Design review of a nanobody against the molybdopterin synthase sulfur carrier subunit

The target was the molybdopterin synthase sulfur carrier subunit from Actinomycetes: MQVHFFAAARSAAGTAQLSVPLAELSSATLGALIEHLGQSLEGTTPSGLTLAQVMEQCSFLVNGARSDAQAPLQDTDRVDVLPPFAGG

The starting nanobody, numbered sequentially along its chain, was: EVQLVESGGGQVETGGSLRLSCQASGSTESILRMAWFRQRPGKEREFVATINIRDGPPTYGSSVKGRFTISRDNAKSTVYLQMNSLKPEDTAVYYCYAQGRDYPSWGQGTQVTVSS

Backbone model:
Amino acid sequence: MQVHFFAAARSAAGTAQLSVPLAELSSATLGALIEHLGQSLEGTTPSGLTLAQVMEQCSFLVNGARSDAQAPLQDTDRVDVLPPFAGG
Amino acid sequence: EVQLVESGGGQVETGGSLRLSCQASGSTESILRMAWFRQRPGKEREFVATINIRDGPPTYGSSVKGRFTISRDNAKSTVYLQMNSLKPEDTAVYYCYAQGRDYPSWGQGTQVTVSS
Repeated sequence: MQVHFFAAARSAAGTAQLSVPLAELSSATLGALIEHLGQSLEGTTPSGLTLAQVMEQCSFLVNGARSDAQAPLQDTDRVDVLPPFAGG
Repeated sequence: EVQLVESGGGQVETGGSLRLSCQASGSTESILRMAWFRQRPGKEREFVATINIRDGPPTYGSSVKGRFTISRDNAKSTVYLQMNSLKPEDTAVYYCYAQGRDYPSWGQGTQVTVSS
């Protein structure tokens, strides 16, 4: 699947997007993807937050639909990692 | 809102087969993907299989791949789980799951018991 990172998540990931095959995940779920991303990408935001820490506050879209950790995934999916709107 | 009703659970001997059904009702046009999860005794709920309502291949959990087949009948808003070569380890409550635009829906579950 294609993972797209926005704002602080992009900074912490060190890239705007990444391809992740389901074969690399422990389960075909969004929660397993989130865990994999936090373990495999070691960048930080300018303030020192890791991707794992940033994702604790993120919303996730699977093919445009807001999804939780149980959401099933397929290799053709698009996942968007959306931090909350920061500031006014 | 989407309502999900599972059926087809029961007791079967090791090596046997069962077919589970999950019928969706309500705002079914909002459904993007349907899935089966199961909860084995003393374990957390785990992913079993998923299928898109539109085109795309199904995906299976590693413990069921090759034995279970997920399929759909969009005209009936129904998803099936054909379970072959059943093992005692497949004993669980099986839950239907629908991924929609707003939020997911879960069925109440159907018990499958595989006796040795």

All structures and binding effects described here were computed, not measured.

The first variant was Y97P/D102Y. In the binder's CDR3, Y97 had rested against target Q70 and P72, while D102 had grazed target R66. With these mutations, the binder was predicted to bind far less avidly than the starting design, the incumbent. No reliable pose emerged, perhaps because proline removed an aromatic surface and strained the backbone.

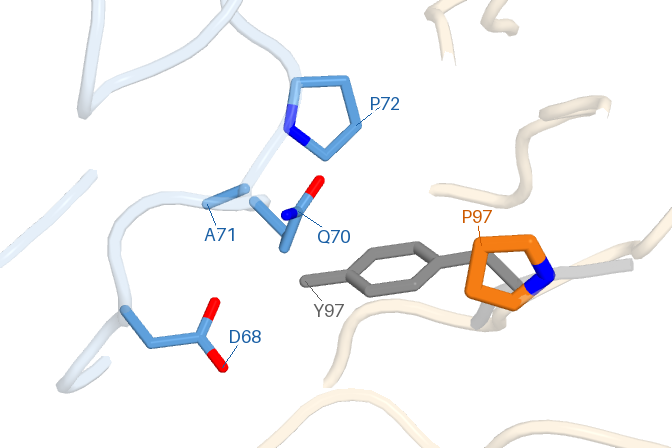
Y97P overlaid on the incumbent's pose, with the old side chain gray, the new one orange and target D68, Q70, A71 and P72 blue. Throughout, dashed lines are the polar contacts of just the one model drawn; only those that persist from model to model count as bonds in the text.

A35Y/Y97I replaced the same tyrosine along with A35, a CDR1 residue at the edge of target P72. Relative to the incumbent, the modelled interaction was much weaker. The binder could not be placed with confidence, suggesting that a ring at position 35 was no substitute for one at 97.

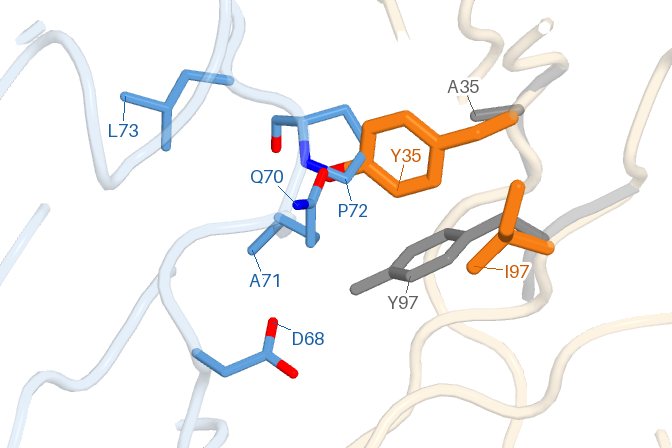
A35Y/Y97I overlaid on the incumbent's pose near target Q70, A71 and P72.

R33K/T50K came next. Binder R33 had hydrogen-bonded to the target's P72 backbone, lain against P72 and Q74, and formed a salt bridge with D77; binder T50, in CDR2, had also met P72. The pair was predicted to impair binding severely. No dependable pose remained, possibly because two lysines crowded like charges around the target's proline.

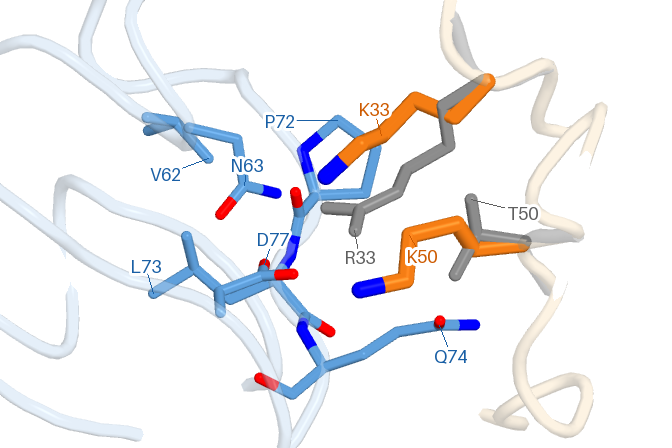
R33K/T50K overlaid on the incumbent's pose near target P72, Q74 and D77.

R33G/G100R changed that CDR1 arginine and a CDR3 glycine that had brushed target A65. With both in place, predicted engagement was far worse than the incumbent's. The pose was uncertain, but glycine cannot form a salt bridge, and the new arginine apparently did not compensate.

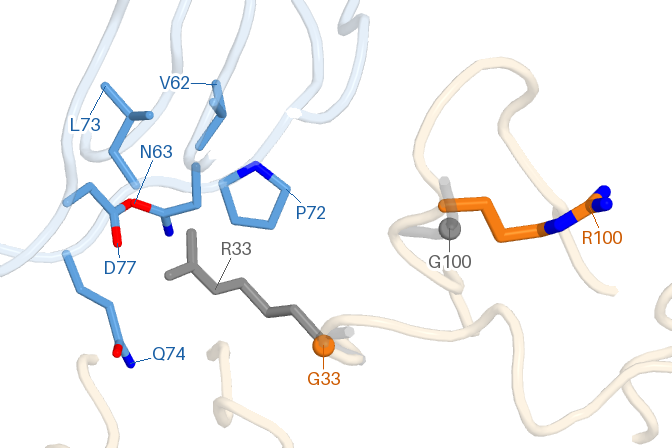
R33G/G100R overlaid on the incumbent's pose near target P72, Q74 and D77.

R33G/Y97R altered two binder residues that had both contacted target P72. The result was a steep decline in computed binding. No pose was convincing, plausibly because the salt bridge and the aromatic packing disappeared together.

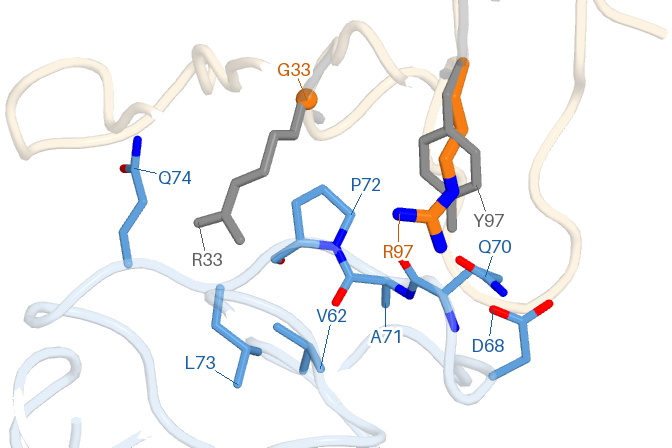
R33G/Y97R overlaid on the incumbent's pose near target Q70, P72 and Q74.

In T50R/D102G, the outgoing threonine had leaned on target P72 and the aspartate had skimmed target R66. Binding was expected to be far weaker than the incumbent's. The complex was unresolved; arginine may have been too bulky for the threonine's place.

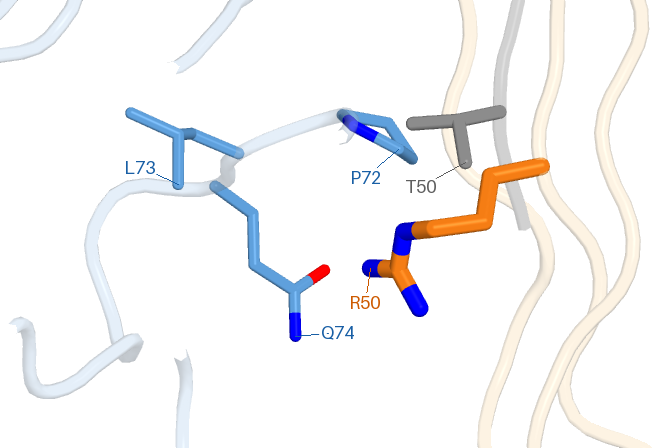
T50R with target P72, L73 and Q74.

R33K/P57E changed the binder's partner for target D77 and a CDR2 proline whose backbone had hydrogen-bonded to target Q74. With this pair, the binder was predicted to bind far more avidly, and it became the incumbent. K33 kept all the arginine's contacts, and E57 kept the backbone bond. Target Q74 gained a hydrogen bond from binder T59 and lost one from binder N52. Removing proline may have let CDR2 settle more favorably, although neither mutation was isolated. Since lysine could serve at 33, T50K became the likelier culprit in R33K/T50K.

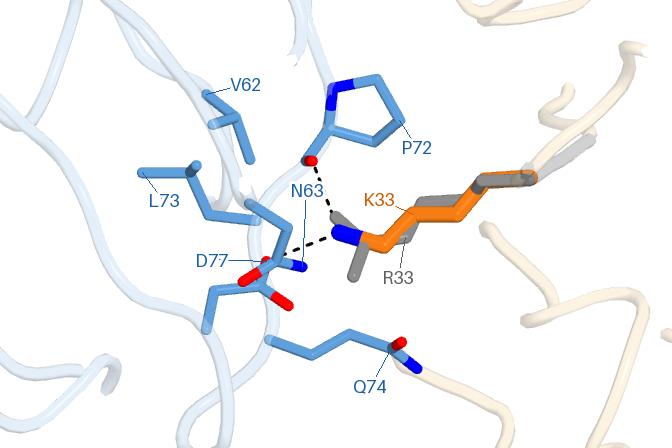
R33K with target P72, L73, Q74 and D77.

K33V/P104G replaced that lysine, paired with target D77, and a CDR3 proline in marginal contact with target D68. Compared with the new incumbent, the predicted interaction was much weaker. No trustworthy pose was found. Valine lacks lysine's reach and charge, and glycine may also have loosened the loop.

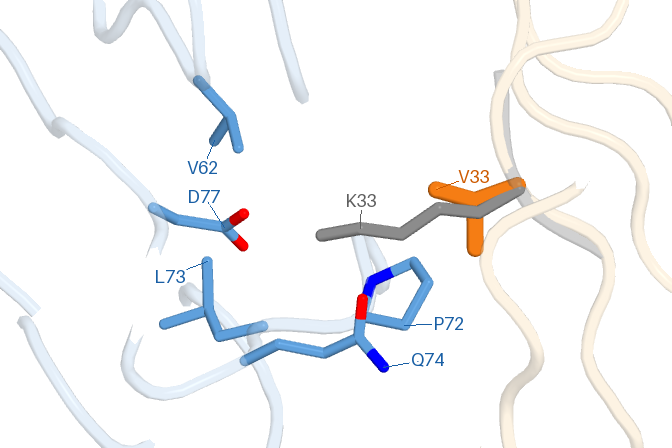
K33V overlaid on the incumbent's pose near target P72, Q74 and D77.

N52D/G100D changed residues that had only brushed target Q74 and A65, respectively. It was predicted to impair binding greatly. Both aspartates kept those faint contacts, which left the loss unexplained. Added negative charge may have been unwelcome near a target surface bearing D68 and D77.

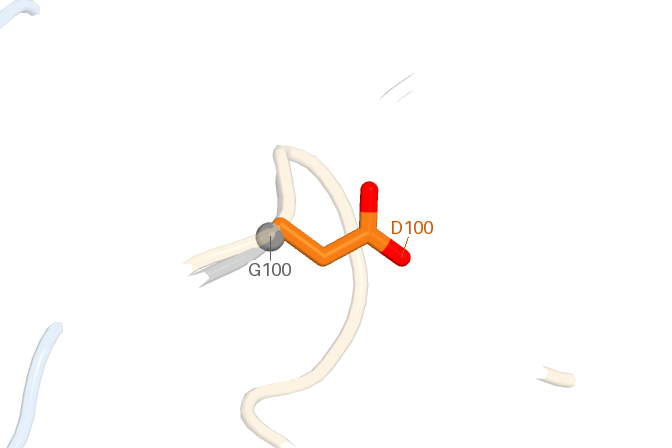
G100D, with no target residue near enough to be drawn.

G100L/D102E replaced the glycine beside target A65 and an aspartate that by then had no consistent target contact. With these in place, modelled engagement was better than the incumbent's, and both were carried forward. L100 lightly touched target A65 and R66, and E102 grazed the same arginine. Binder R101 gained a backbone-to-backbone hydrogen bond with target R66, while binder Y97 lost packing against target A71. The benefit probably came from repositioning CDR3, though neither mutation could be credited alone.

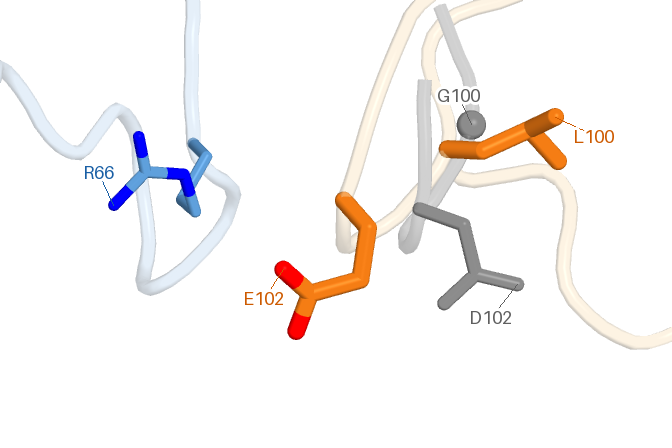
G100L/D102E with target R66.

L32R/P58S altered two peripheral binder residues, L32 near target A65 and P58 near target Q74. What followed was a sharp decline in predicted binding. No reliable pose formed, and such slight original contacts did not explain why; these residues may have supported the shapes of CDR1 and CDR2.

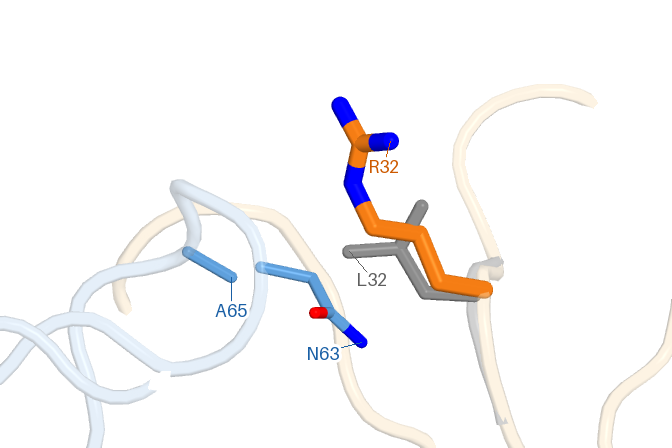
L32R overlaid on the incumbent's pose near target N63 and A65.

L32I/Y97W exchanged the leucine near target A65 and the tyrosine lying on target Q70 and P72. This variant was expected to bind much more weakly than the incumbent. Its placement was uncertain despite the conservative chemistry, suggesting that exact shape mattered at one or both positions.

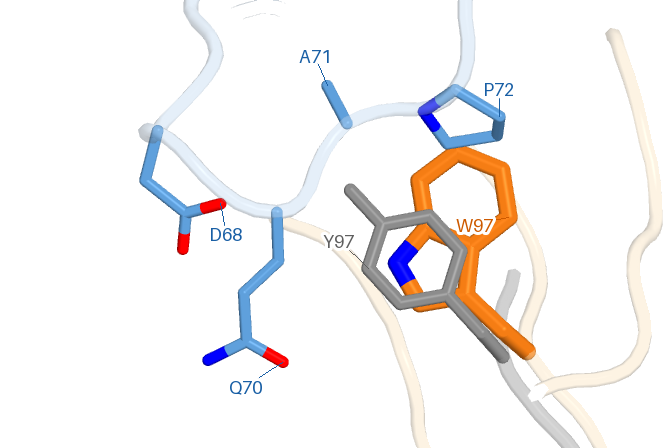
Y97W with target D68, Q70, A71 and P72.

K33R/R101K changed the lysine contacting target P72, Q74 and D77 and the arginine bonded to the backbone of target R66. The binder was predicted to bind far less avidly. Yet those contacts survived, and R33 added a hydrogen bond to target Q74, so the contacts did not account for the outcome.

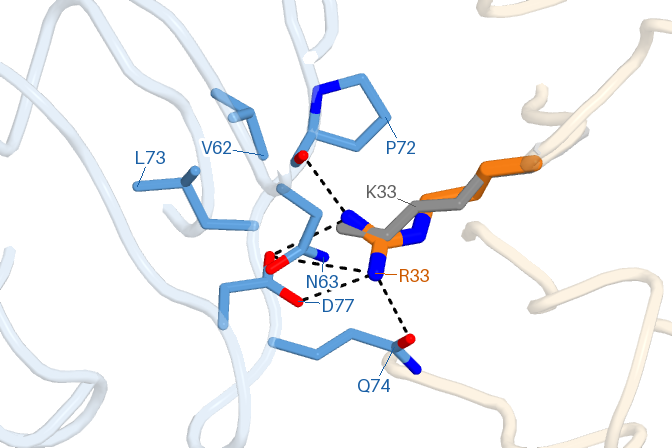
K33R with target P72, L73, Q74 and D77.

In L32W/T50D, the leucine had skimmed target A65, and the threonine had sat against target P72 and Q74. Relative to the incumbent, the computed interaction was far weaker. No pose was dependable. Burying a carboxylate near target P72 was probably costly, though the bulky tryptophan could also have contributed.

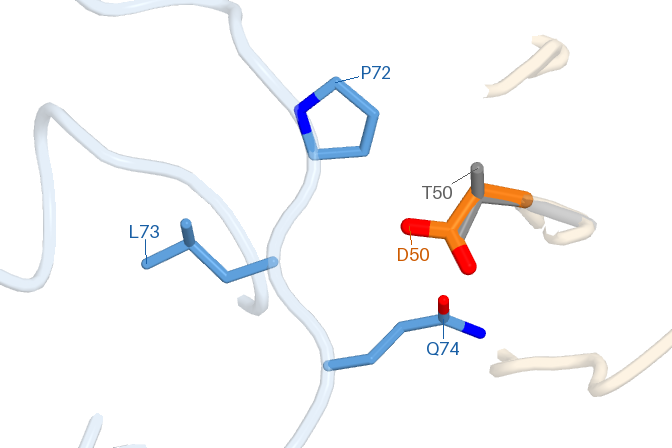
T50D overlaid on the incumbent's pose near target P72, L73 and Q74.

N52S/E102R changed residues in glancing contact with target Q74 and R66, respectively. It was predicted to make little difference to binding, and the incumbent stayed. Both replacements touched their partners just as lightly. Tolerance of a charge reversal suggested that binder position 102 formed no important ion pair.

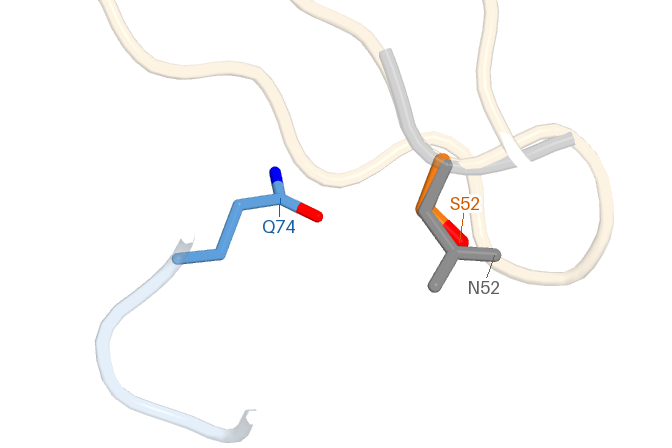
N52S with target Q74.

N52L/Q99S replaced the asparagine near target Q74 and a CDR3 glutamine that had met target A65 and hydrogen-bonded to target S67. With both in place, predicted engagement was much worse than the incumbent's. The pose was unresolved. Serine was probably too short to preserve the glutamine's contacts, although leucine's role was not separated.

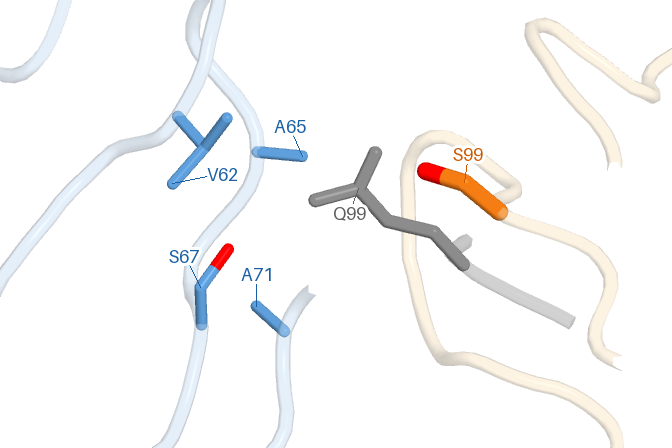
Q99S with target V62, A65, S67 and A71.

K33S/E57Y replaced the lysine bridging to target D77 and the glutamate that now lay against target Q74 and hydrogen-bonded to both it and target T76. Introducing them brought a large decline in modelled binding. No convincing pose remained, plausibly because serine could not form the salt bridge and tyrosine fitted poorly beside target T76.

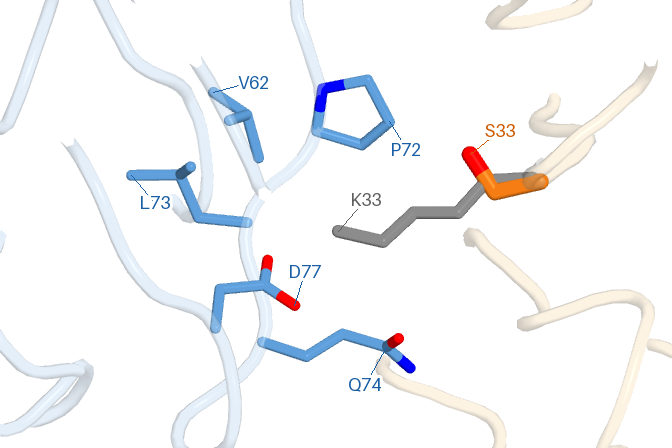
K33S overlaid on the incumbent's pose near target P72, Q74 and D77.

K33R/R101F again changed the binder's partners for target D77 and the target's R66 backbone. Binding was expected to be far weaker than the incumbent's. R33 kept the lysine's contacts and added packing against target P72 and a hydrogen bond to target Q74. F101 kept the backbone bond and settled against target G64 and A65. These gains left the loss unexplained. Both K33R variants were consistent with a preference for lysine, but both also removed R101.

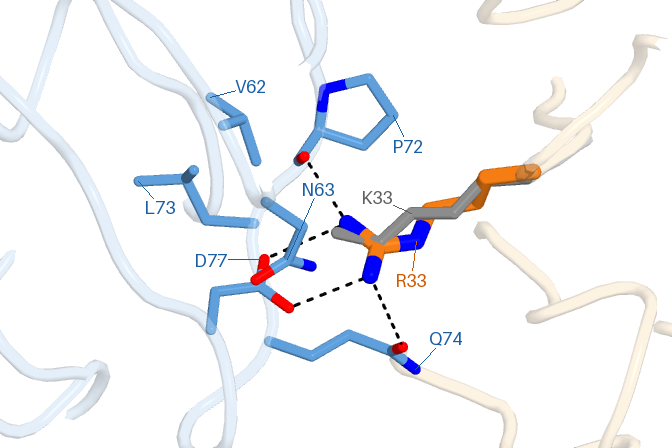
K33R with target V62, N63, P72, Q74 and D77.

The best design overall carried R33K/P57E/G100L/D102E and was predicted to bind far better than the start, with a confidently modelled interface: EVQLVESGGGQVETGGSLRLSCQASGSTESILKMAWFRQRPGKEREFVATINIRDGEPTYGSSVKGRFTISRDNAKSTVYLQMNSLKPEDTAVYYCYAQLREYPSWGQGTQVTVSS

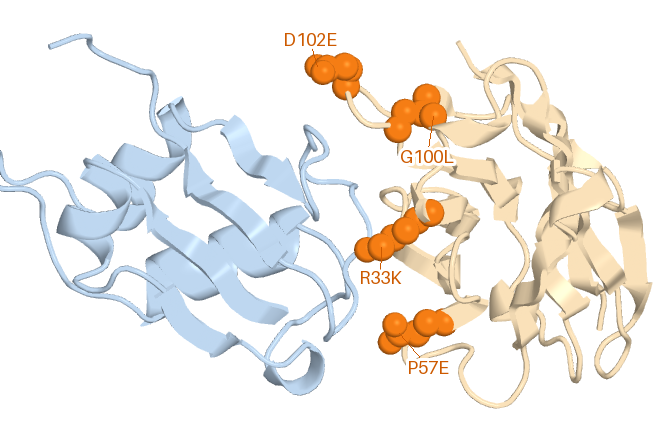
The final complex, with the target pale blue, the binder pale orange and side chains differing from the start as orange spheres.

The predictions favored a binder that surrounded the target's loop from Q70 to D77. Binder position 33 called for a long, positive side chain reaching target D77 and the P72 backbone, with lysine in the best design. Compact T50 and aromatic Y97 suited the surface around target P72, assisted by A35. The binder's framework aromatics F37, F47 and W106, never varied, together covered target A28, T29, Q70 and P72. Hydrogen bonds secured the flanks: binder E57 and T59 to target Q74, E57 to target T76, binder Q99 to target S67, and the binder's R101 backbone to target R66.

The predictions tolerated serine at binder position 52 with arginine at 102, and favored leucine at 100 with glutamate at 102. They disfavored variants with short, neutral residues at 33, charge at 50 or 100, or any tested replacement of L32, Y97, Q99 or R101. Because all mutations came in pairs, the firmest things to avoid were those that recurred: removing the positive charge at 33, adding a charge at 50 and replacing the tyrosine at 97.